# Mutational analysis of a nanobody against an AraC family protein

An arginine projects from a loop near a histidine and a strand-borne tryptophan, placing positive charge beside aromatic surface. This site belongs to the target, an AraC family ligand binding domain-containing protein from Lentilactobacillus kisonensis.

Target sequence: MEDHYISISCLPLPTFIQGGYAIFEPGENHPNRNDLQYFLLIFIVKGQLFISEDGENYTINANEMFILLPRHHHYSWKPTETQTEYYWVHFSITGKWVQAKEPVKVGSEIDIPTLHYFTPTVTMYLKKETVLYQ

Starting nanobody (VHH): QVQLQESGGGLVQPGGSLRLSCAASGRISSDDTASWFRQAPGKEREFVAVAHPSNGRTFYADSVQGRFTVSRDDAKNTVYLQMNSLKPEDTAVYYCAIKRWTDYDDYDRYWGQGTQVTVSS

Predicted starting complex, target first:
């Protein structure tokens, strides 16, 4: 599996929708979805999740952050094997964004010279999978 | 909202068998995960078995693998736990649970009241 970047225009800014904390017992699955309209960020605190997105299988371990794309098909390709705890966040991007192997500038084209005026839009670059150490 | 009621517990000798049933007050959806947990006095509740939606996949705690069998009959809104070769260490209150996804990545988990299983010579 190759790492990918999710490049996001920061104008308009990403919008938080909802977040929560999940506790899975051994043998449980993440939901199967193909029409979720939000990005899903997952941060594993304990255990691991086994998520497929568009036929690509991922193992997401503790201390990893992972981002699933809106309207792409994701499901558990196998159930959890141990108790697993994770935070999740749904967020929305109404501006431009793209997933690619390389970071891609996607700043707003509508900011014209200026958008009417002000700062040029910037691109935020996120890795699809990020390991967070403390 | 789903209400769950376990039955079939009791006193049994080591090596014996029991079959637990869990009746649901509402429909068990094909997307719901059905599980059994148990709690011995003074101990934390522990996972026993799970029956996944679709394809009938099951998963068991190591301590009961090969002795217990979980099943579900969605048409009857009932979950079962067949317990064979029972040991004194299986003594516990057994709880049925249903996990049901709601909006976003949220879920509800519903628990039964529990049924006592005592394995004693």
């Amino acid at each position: 599996m190759e790492d990918h970047y999710i490049s996001i225009s920061c104008l308009p800014l990403p919008t938080f929708i909802q977040g929560g904390y999940a506790i899975f017992e051994p043998g449980e699955n993440h939901p199967n979805r193909n029409d979720l309209q939000y990005f899903l960020l997952i941060f594993i605190v304990k255990g691991q999740l086994f998520i497929s997105e568009d036929g690509e299988n991922y193992t997401i371990n503790a201390n990893e952050m992972f981002i699933l794309l809106p309207r792409h098909h994701h499901y558990s390709w196998k159930p959890t094997e141990t108790q697993t705890e994770y935070y999740w966040v749904h967020f929305s991007i109404t501006g431009k964004w793209v997933q690619a192997k390389e970071p891609v500038k996607v700043g707003s084209e509508i900011d014209i010279p200026t958008l009417h005026y002000f700062t040029p839009t910037v691109t935020m670059y996120l890795k699809k999978e990020t390991v967070l150490y403390q | 909202q789903v209400q769950l009621q376990e039955s079939g517990g009791g006193l049994v000798q080591p090596g014996g068998s029991l079959r637990l049933s869990c009746a649901a007050s509402g429909r068990i959806s094909s997307d719901d995960t059905a599980s059994w947990f148990r709690q011995a006095p003074g101990k934390e509740r522990e996972f026993v078995a799970v029956a996944h939606p679709s394809n009938g996949r099951t998963f068991y705690a190591d301590s009961v693998q090969g002795r217990f069998t979980v099943s579900r009959d969605d048409a009857k809104n009932t979950v079962y736990l067949q317990m064979n070769s029972l040991k004194p260490e299986d003594t516990a209150v057994y709880y049925c649970a249903i996990k049901r996804w709601t909006d976003y990545d949220d879920y509800d988990r519903y628990w039964g009241q529990g049924t006592q299983v005592t394995v004693s010579s």

None of these binders has been made or assayed; all structures and outcomes are computed. Numbering is sequential along each chain and follows no antibody scheme. Residues belong to the binder unless assigned to the target, and CDR1 to CDR3 are its binding loops. Each round mutates the best design so far, and mutations carry forward only where stated.

## Round 1

Against the starting design, p.Thr33Ser/p.Asn55Gly/p.Lys99Met/p.Tyr107Leu is predicted to bind more weakly. In the parent CDR3, Lys99 forms a salt bridge with target Glu28, while Tyr107 rests on target Ala22 and hydrogen-bonds to the backbone of target Ile23. Thr33 and Asn55 make little or no contact. The variant cannot be placed reliably, leaving the cause unresolved.

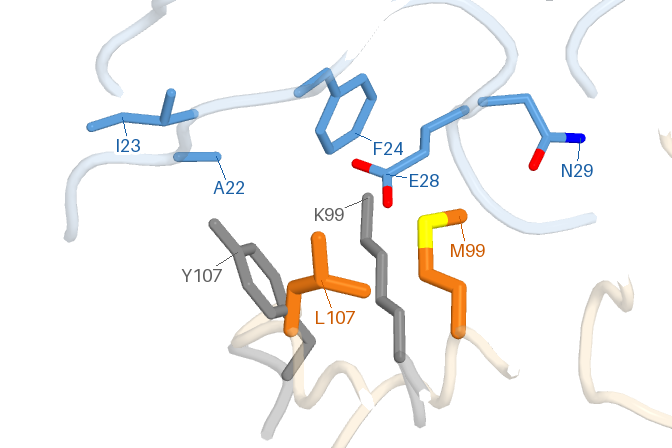
Mutations p.Tyr107Leu/p.Lys99Met near target Ala22, Ile23 and Glu28, with old side chains gray, new ones orange and target residues blue. Each close-up shows one of several predicted models, with close polar atoms joined by dashes; some don't hold up in repeat predictions, and the text doesn't count them.

## Round 2

Variant p.His52Val/p.Lys99Arg behaves in the model as a binder equivalent to the starting design. Arg99 preserves the positive charge and the salt bridge to target Glu28. In CDR2, Val52 still touches target Gly27 but loses the histidine's hydrogen bonds to that backbone and to target Asn29, at no evident net cost.

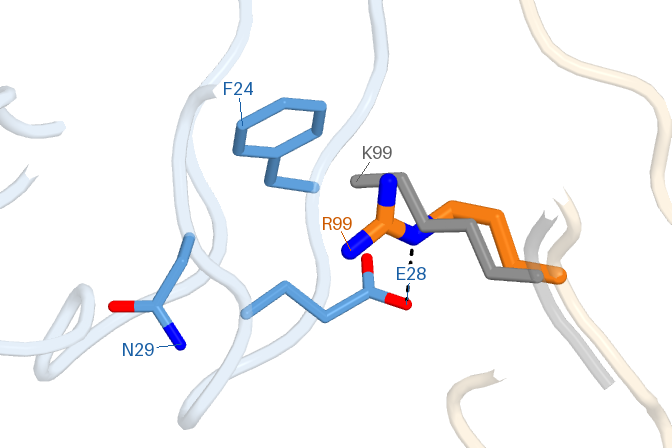
Mutation p.Lys99Arg beside target Phe24, Glu28 and Asn29.

## Round 3

The p.Trp101Phe/p.Asp105Lys variant shows greatly reduced predicted binding. In the parent, Trp101 lies against target Phe24 and Pro31, while Asp105 pairs with target Arg33 and hydrogen-bonds to target His30. No dependable complex emerges for the variant. Repulsion between lysine and the target arginine is plausible, although the smaller ring at 101 may contribute.

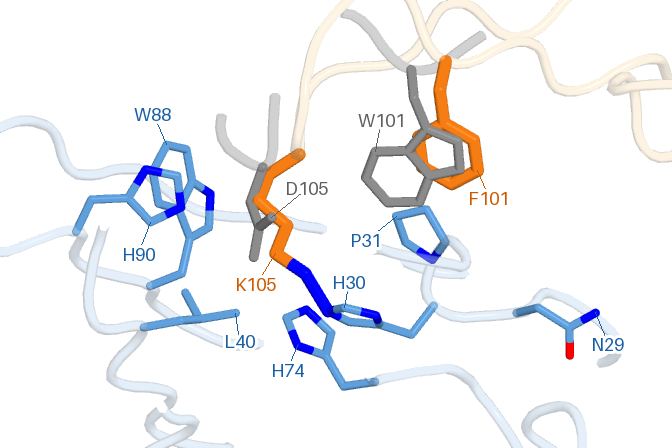
Mutations p.Asp105Lys/p.Trp101Phe with target His30, Pro31 and Trp88.

## Round 4

Relative to the starting design, p.Lys99Met/p.Tyr104Gly is predicted to bind more strongly, and both mutations carry forward. Met99 gives up the salt bridge but stays against target Phe24 and Glu28. Gly104 loses the tyrosine's contact with target His90, retains the backbone hydrogen bond to target Arg33 and, like Asp103, gains one to target Gln18. Glycine's flexibility may let CDR3 settle closer, but neither mutation is isolated.

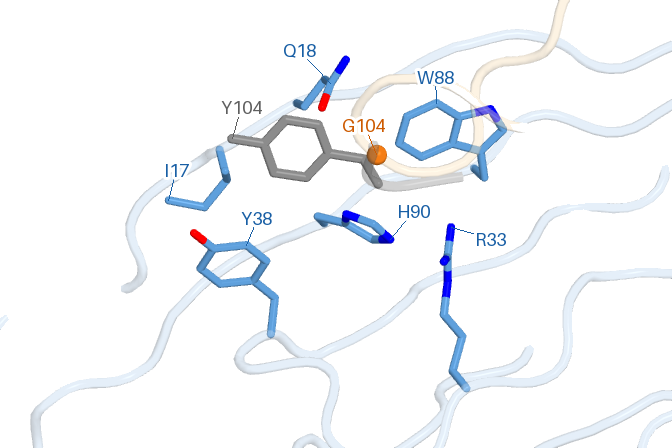
Mutation p.Tyr104Gly near target Gln18, Arg33 and His90.

## Round 5

Variant p.Thr33Glu/p.Asp105Glu is modelled as a poorer binder than the best design so far. Glu33 in CDR1 newly hydrogen-bonds to target Asn29. Glu105 keeps the aspartate's partners and also reaches target Leu40 and His90. However, Asp103 and Asp106 lose hydrogen bonds to target Gln18, which may outweigh these gains.

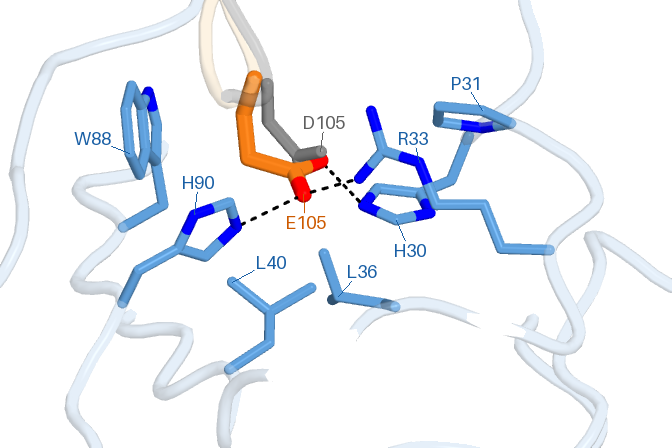
Mutation p.Asp105Glu among target His30, Arg33, Leu40 and His90.

## Round 6

The p.Val50Met/p.Phe59Tyr variant shows sharply reduced binding in the prediction. Both CDR2 positions give up close contact with target Gly27: Met50 only grazes it, and Tyr59 lies on target Lys78 and Pro79. Asp103 and Asp106 again lose their bonds to target Gln18, suggesting that added bulk here disturbs the seating of CDR3.

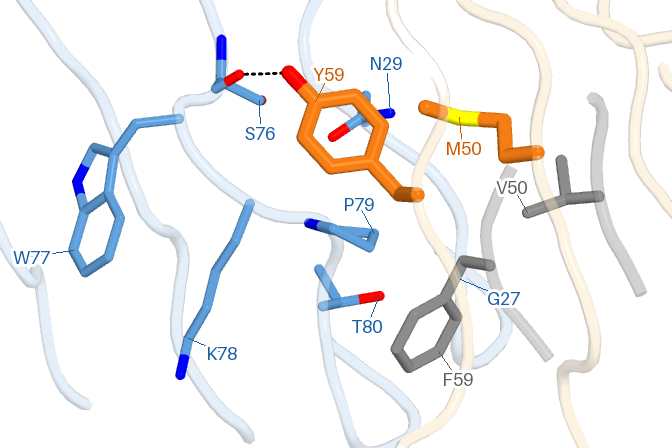
Mutations p.Phe59Tyr/p.Val50Met near target Gly27, Lys78 and Pro79.

## Round 7

Compared with the best design so far, p.Asp105Trp/p.Tyr107Thr has far weaker predicted binding. Tryptophan removes the carboxylate that engages target His30 and Arg33, and threonine removes the ring covering target Ala22 and Phe24. Either loss could be responsible, and the variant's position on the target is uncertain.

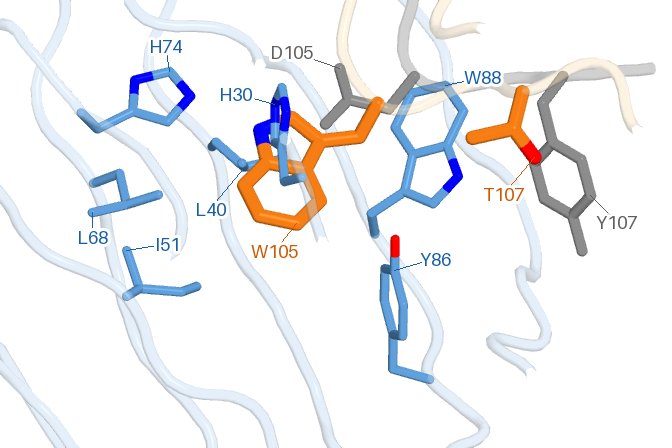
Mutations p.Asp105Trp/p.Tyr107Thr with target His30, Leu40 and Trp88.

## Round 8

Variant p.Pro53Gly/p.Asp103Ser/p.Asp105Glu/p.Tyr107Phe behaves as an improved binder in the model and becomes the best design so far. The longer Glu105 holds target His30, Arg33 and Trp88 while adding target Leu40 and His90. Phe107 loses the hydrogen bond to target Ile23 but still covers target Ala22 and Phe24. Ser103 hydrogen-bonds to target Gln18, and position 53 remains without a lasting contact. Preserving a bond from position 103 may distinguish this result from round 5, which also introduces Glu105.

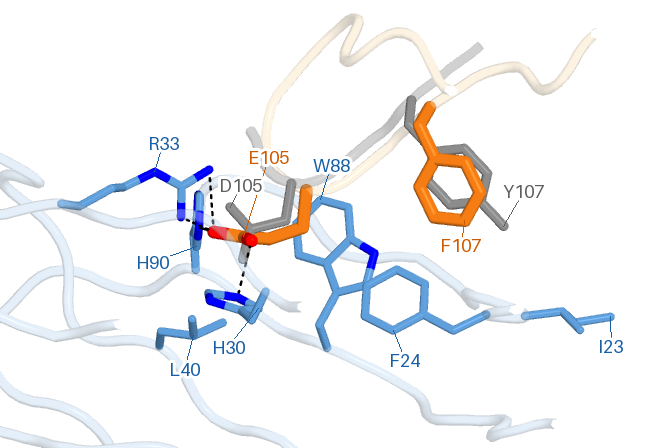
Mutations p.Asp105Glu/p.Tyr107Phe with target Phe24, His30, Arg33 and His90.

## Round 9

The p.Thr33Glu/p.Ser54Asn variant shows reduced computed binding. Both positions acquire hydrogen bonds, Glu33 to target Asn29 and Asn54 to the backbone of target Asn32. Meanwhile, framework Phe37 and Phe47 and CDR2 Val50 lose contacts along target Glu25 to Gly27. Glu33 also accompanies the decline in round 5, which casts suspicion on it without isolating it.

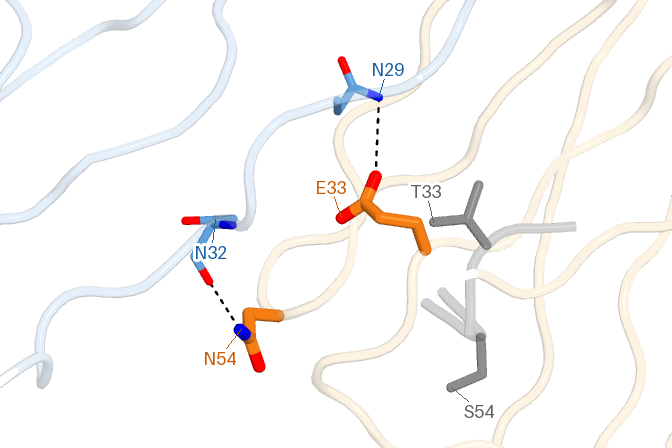
Mutations p.Thr33Glu/p.Ser54Asn beside target Asn29 and Asn32.

## Round 10

Against the best design so far, p.Phe59Pro/p.Gly104Leu/p.Phe107Pro/p.Arg109Gln is expected to bind far more weakly. The mutations remove the Phe59 ring from target Pro79, the Phe107 ring from target Ala22 and Phe24, and the Arg109 charge that pairs with target Glu28. The prolines and the loss of glycine may also constrain the backbone. Without a credible bound arrangement, the new contacts remain unknown.

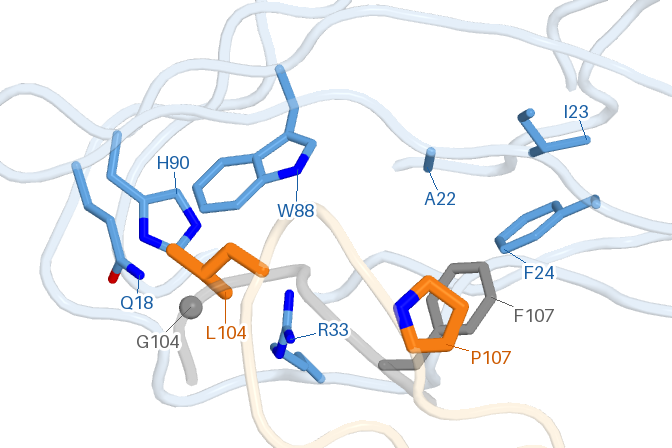
Mutations p.Gly104Leu/p.Phe107Pro, overlaid on the earlier design's pose, near target Gln18, Phe24 and Arg33.

## Round 11

Variant p.Asn55Gly/p.Trp101Ile is predicted to be an improved binder, and both mutations are kept. Whereas Trp101 contacts target Phe24 and Pro31, Ile101 sits against target Pro31 and Arg33. Position 55, previously free, now brushes target Asn32 and His73. The binder shifts, with Phe37 moving from target Glu25 to Gly27 and Asp31 gaining a backbone-to-backbone hydrogen bond with target Asn32. Either smaller residue may permit this new fit.

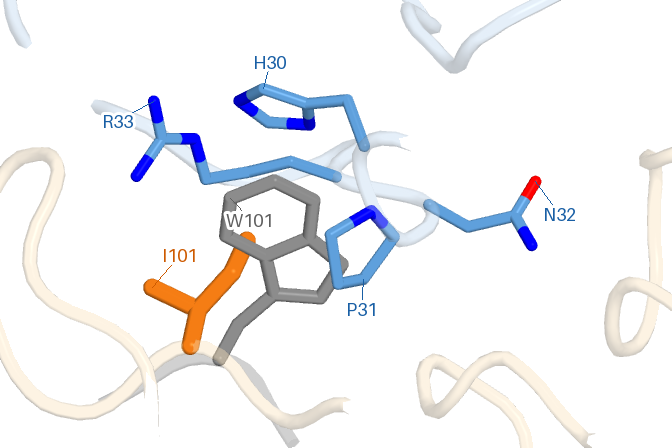
Mutation p.Trp101Ile near target Pro31, Asn32 and Arg33, with the old binder overlaid on the new pose.

## Round 12

The p.Ile101Trp/p.Glu105Asp variant shows reduced predicted binding. With these starting residues restored, the binder shifts, recovering its earlier contacts along target Glu25 to Gly27 and losing the Asp31 bond to target Asn32. Trp101 returns to target Phe24, while the shorter Asp105 keeps its salt bridge but misses target Leu40 and Tyr86. Gly55 is still present, so it appears insufficient to hold the newer pose.

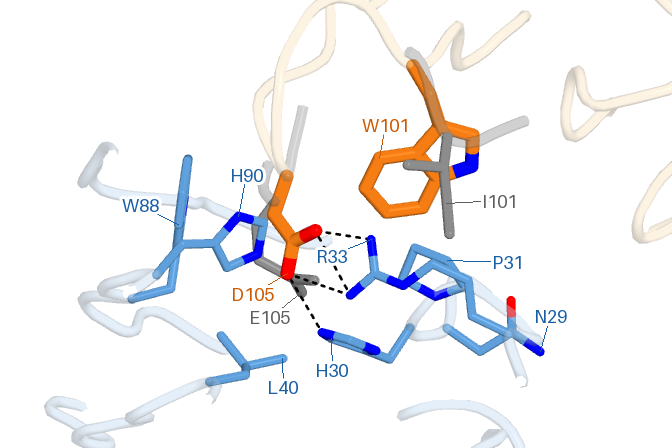
Mutations p.Glu105Asp/p.Ile101Trp with target His30, Pro31, Arg33 and Leu40.

## Round 13

Relative to the best design so far, p.Met99Tyr/p.Ile101Val/p.Ser103Lys/p.Arg109Glu is computed to bind much more weakly. Its placement is unreliable, so explanations rest on the parent. Glu109 would face target Glu28 with a like charge, and Tyr99 may crowd the space that methionine fills among target Phe24, Glu28 and Pro31. Effects at 101 and 103 cannot be separated from these.

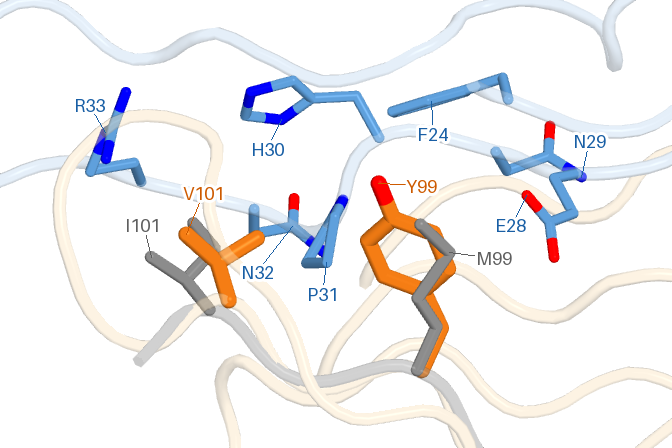
Mutations p.Met99Tyr/p.Ile101Val, overlaid on the earlier design's pose, near target Phe24, Glu28 and Pro31.

## Round 14

Variant p.Gly53Tyr/p.Gly55Ile/p.Gly56Ser/p.Ile101Val is modelled as a binder equivalent to the best design so far and is not retained. Val101 preserves the contacts with target Pro31 and Arg33, suggesting that either branched hydrophobic residue suits this spot. Ile55 settles against target His73 and Tyr75, while Tyr53 and Ser56 lose the glycines' marginal contacts.

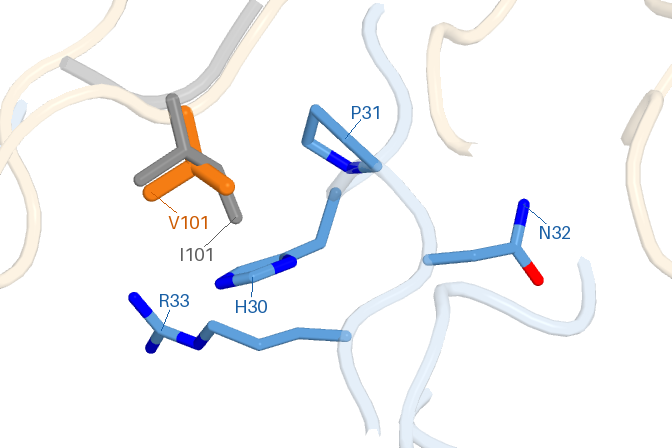
Mutation p.Ile101Val beside target Pro31 and Arg33.

## Round 15

The p.Asp32Thr/p.Phe59Tyr/p.Ile101Ser/p.Gly104Asp variant shows a large drop in predicted binding, and no well-defined complex results. Ser101 offers less nonpolar surface to target Pro31, and Asp104 may strain the backbone that bonds to target Arg33. Tyr59 alters the ring lying on target Lys78 and Pro79, whereas the replaced Asp32 has no stable contact. No single cause can be assigned.

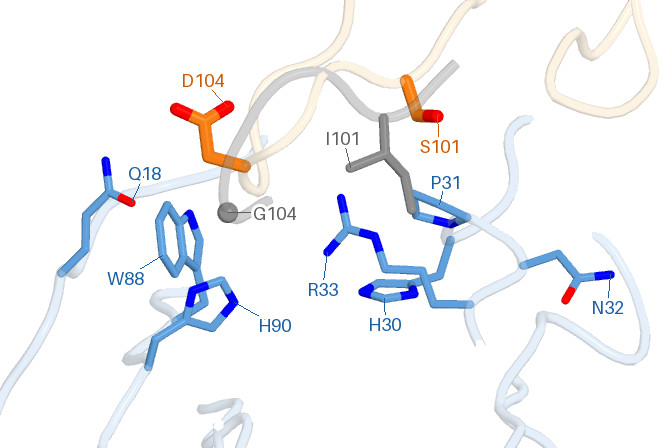
Mutations p.Gly104Asp/p.Ile101Ser with target Gln18, Pro31 and Arg33.

## Round 16

Compared with the best design so far, p.His52Tyr/p.Gly53Tyr is predicted to bind far more weakly. Tyr52 trades the histidine's hydrogen bond to the backbone of target Ser76 for one to target Asn29. Tyr53 presses against target Asn32 and His73, and Asp31 loses its hold on target Asn32. Because Tyr53 is tolerated in round 14, the likelier problem is Tyr52 or the adjacent large rings together.

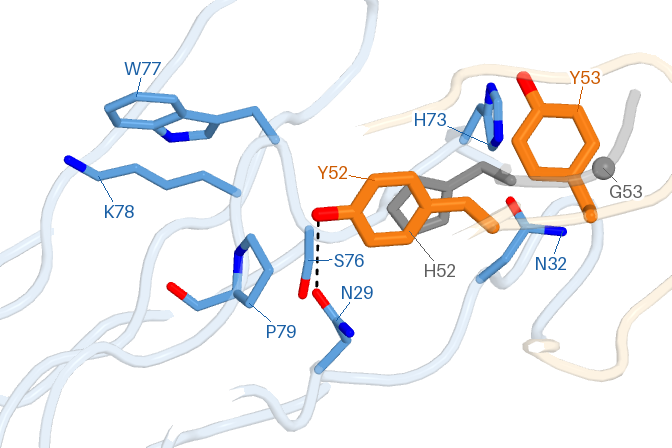
Mutations p.His52Tyr/p.Gly53Tyr near target Asn29, Asn32, His73 and Ser76.

## Round 17

Variant p.Ser30Glu/p.Arg109Ser behaves as a severely compromised binder in the model. The short, neutral Ser109 loses the arginine's salt bridge to target Glu28 and its hydrogen bond to the backbone of target Ile23. Glu105 also lets go of target Tyr86. Position 30 gives up only a faint contact with target Asn32, so losing the arginine is the more plausible cause.

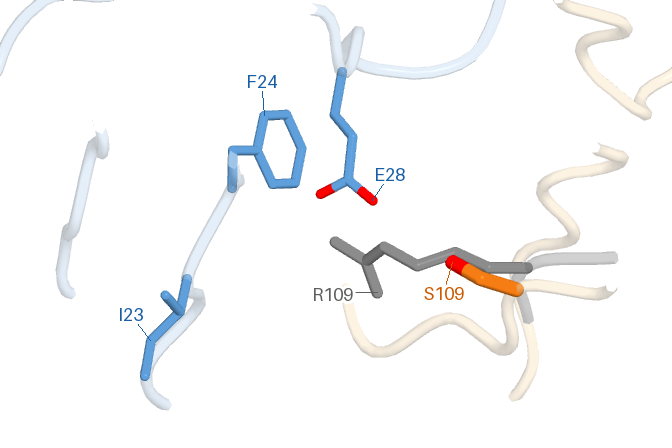
Mutation p.Arg109Ser beside target Ile23, Phe24 and Glu28.

## Round 18

The p.Arg100Ile/p.Ser103Ala variant shows greatly reduced computed binding. Arg100 only skims target Pro31 and Ile100 makes no lasting contact, while position 103 grazes target Gln18 before and after. These local changes do not explain so large an effect. Asp31 loses target Asn32 and His52 loses target Tyr75, which may reflect an indirect change in loop shape.

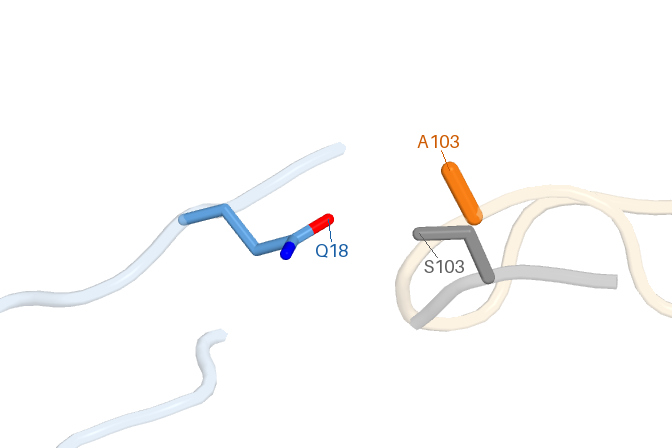
Mutation p.Ser103Ala beside target Gln18.

## The resulting design and the target's preferences

The best design overall comes from round 11 and is predicted to bind far better than the start, with a confidently modelled interface. It carries p.Pro53Gly/p.Asn55Gly/p.Lys99Met/p.Trp101Ile/p.Asp103Ser/p.Tyr104Gly/p.Asp105Glu/p.Tyr107Phe.

Final sequence: QVQLQESGGGLVQPGGSLRLSCAASGRISSDDTASWFRQAPGKEREFVAVAHGSGGRTFYADSVQGRFTVSRDDAKNTVYLQMNSLKPEDTAVYYCAIMRITSGEDFDRYWGQGTQVTVSS

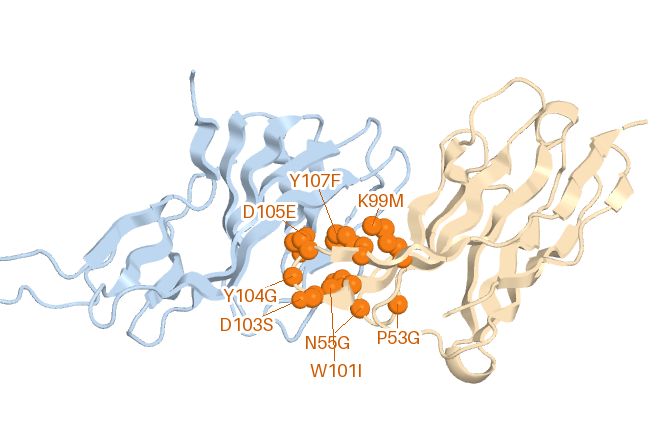
The whole final complex, with the target pale blue, the binder pale orange and side chains that differ from the start as orange spheres.

The predictions favor a CDR3 that complements the target's charges: an acid at 105, preferably glutamate in the final context, facing target Arg33, His30 and Trp88, and arginine at 109 facing target Glu28. Around target Phe24 and Pro31, they favor methionine at 99, isoleucine or valine at 101 and an aromatic ring at 107. Glycine suits position 104, which binds through its backbone.

Outside CDR3, the modelled interface rests on the Asp31 backbone at target Asn32, Val50 at target Asn29 and His52 at target Ser76. The rings of Phe37, Phe47 and Phe59 cover the patch around target Gly27 and Pro79.

The predictions disfavor charge reversal at 105 or 109, loss of the ring at 107, glutamate at 33, larger residues at 50, 52 and 59, and replacing Arg100 and Ser103 together with nonpolar residues. Every round combines mutations, so these preferences remain inferences. Several variants gain hydrogen bonds yet lose predicted binding, so a new contact must be weighed against what it displaces.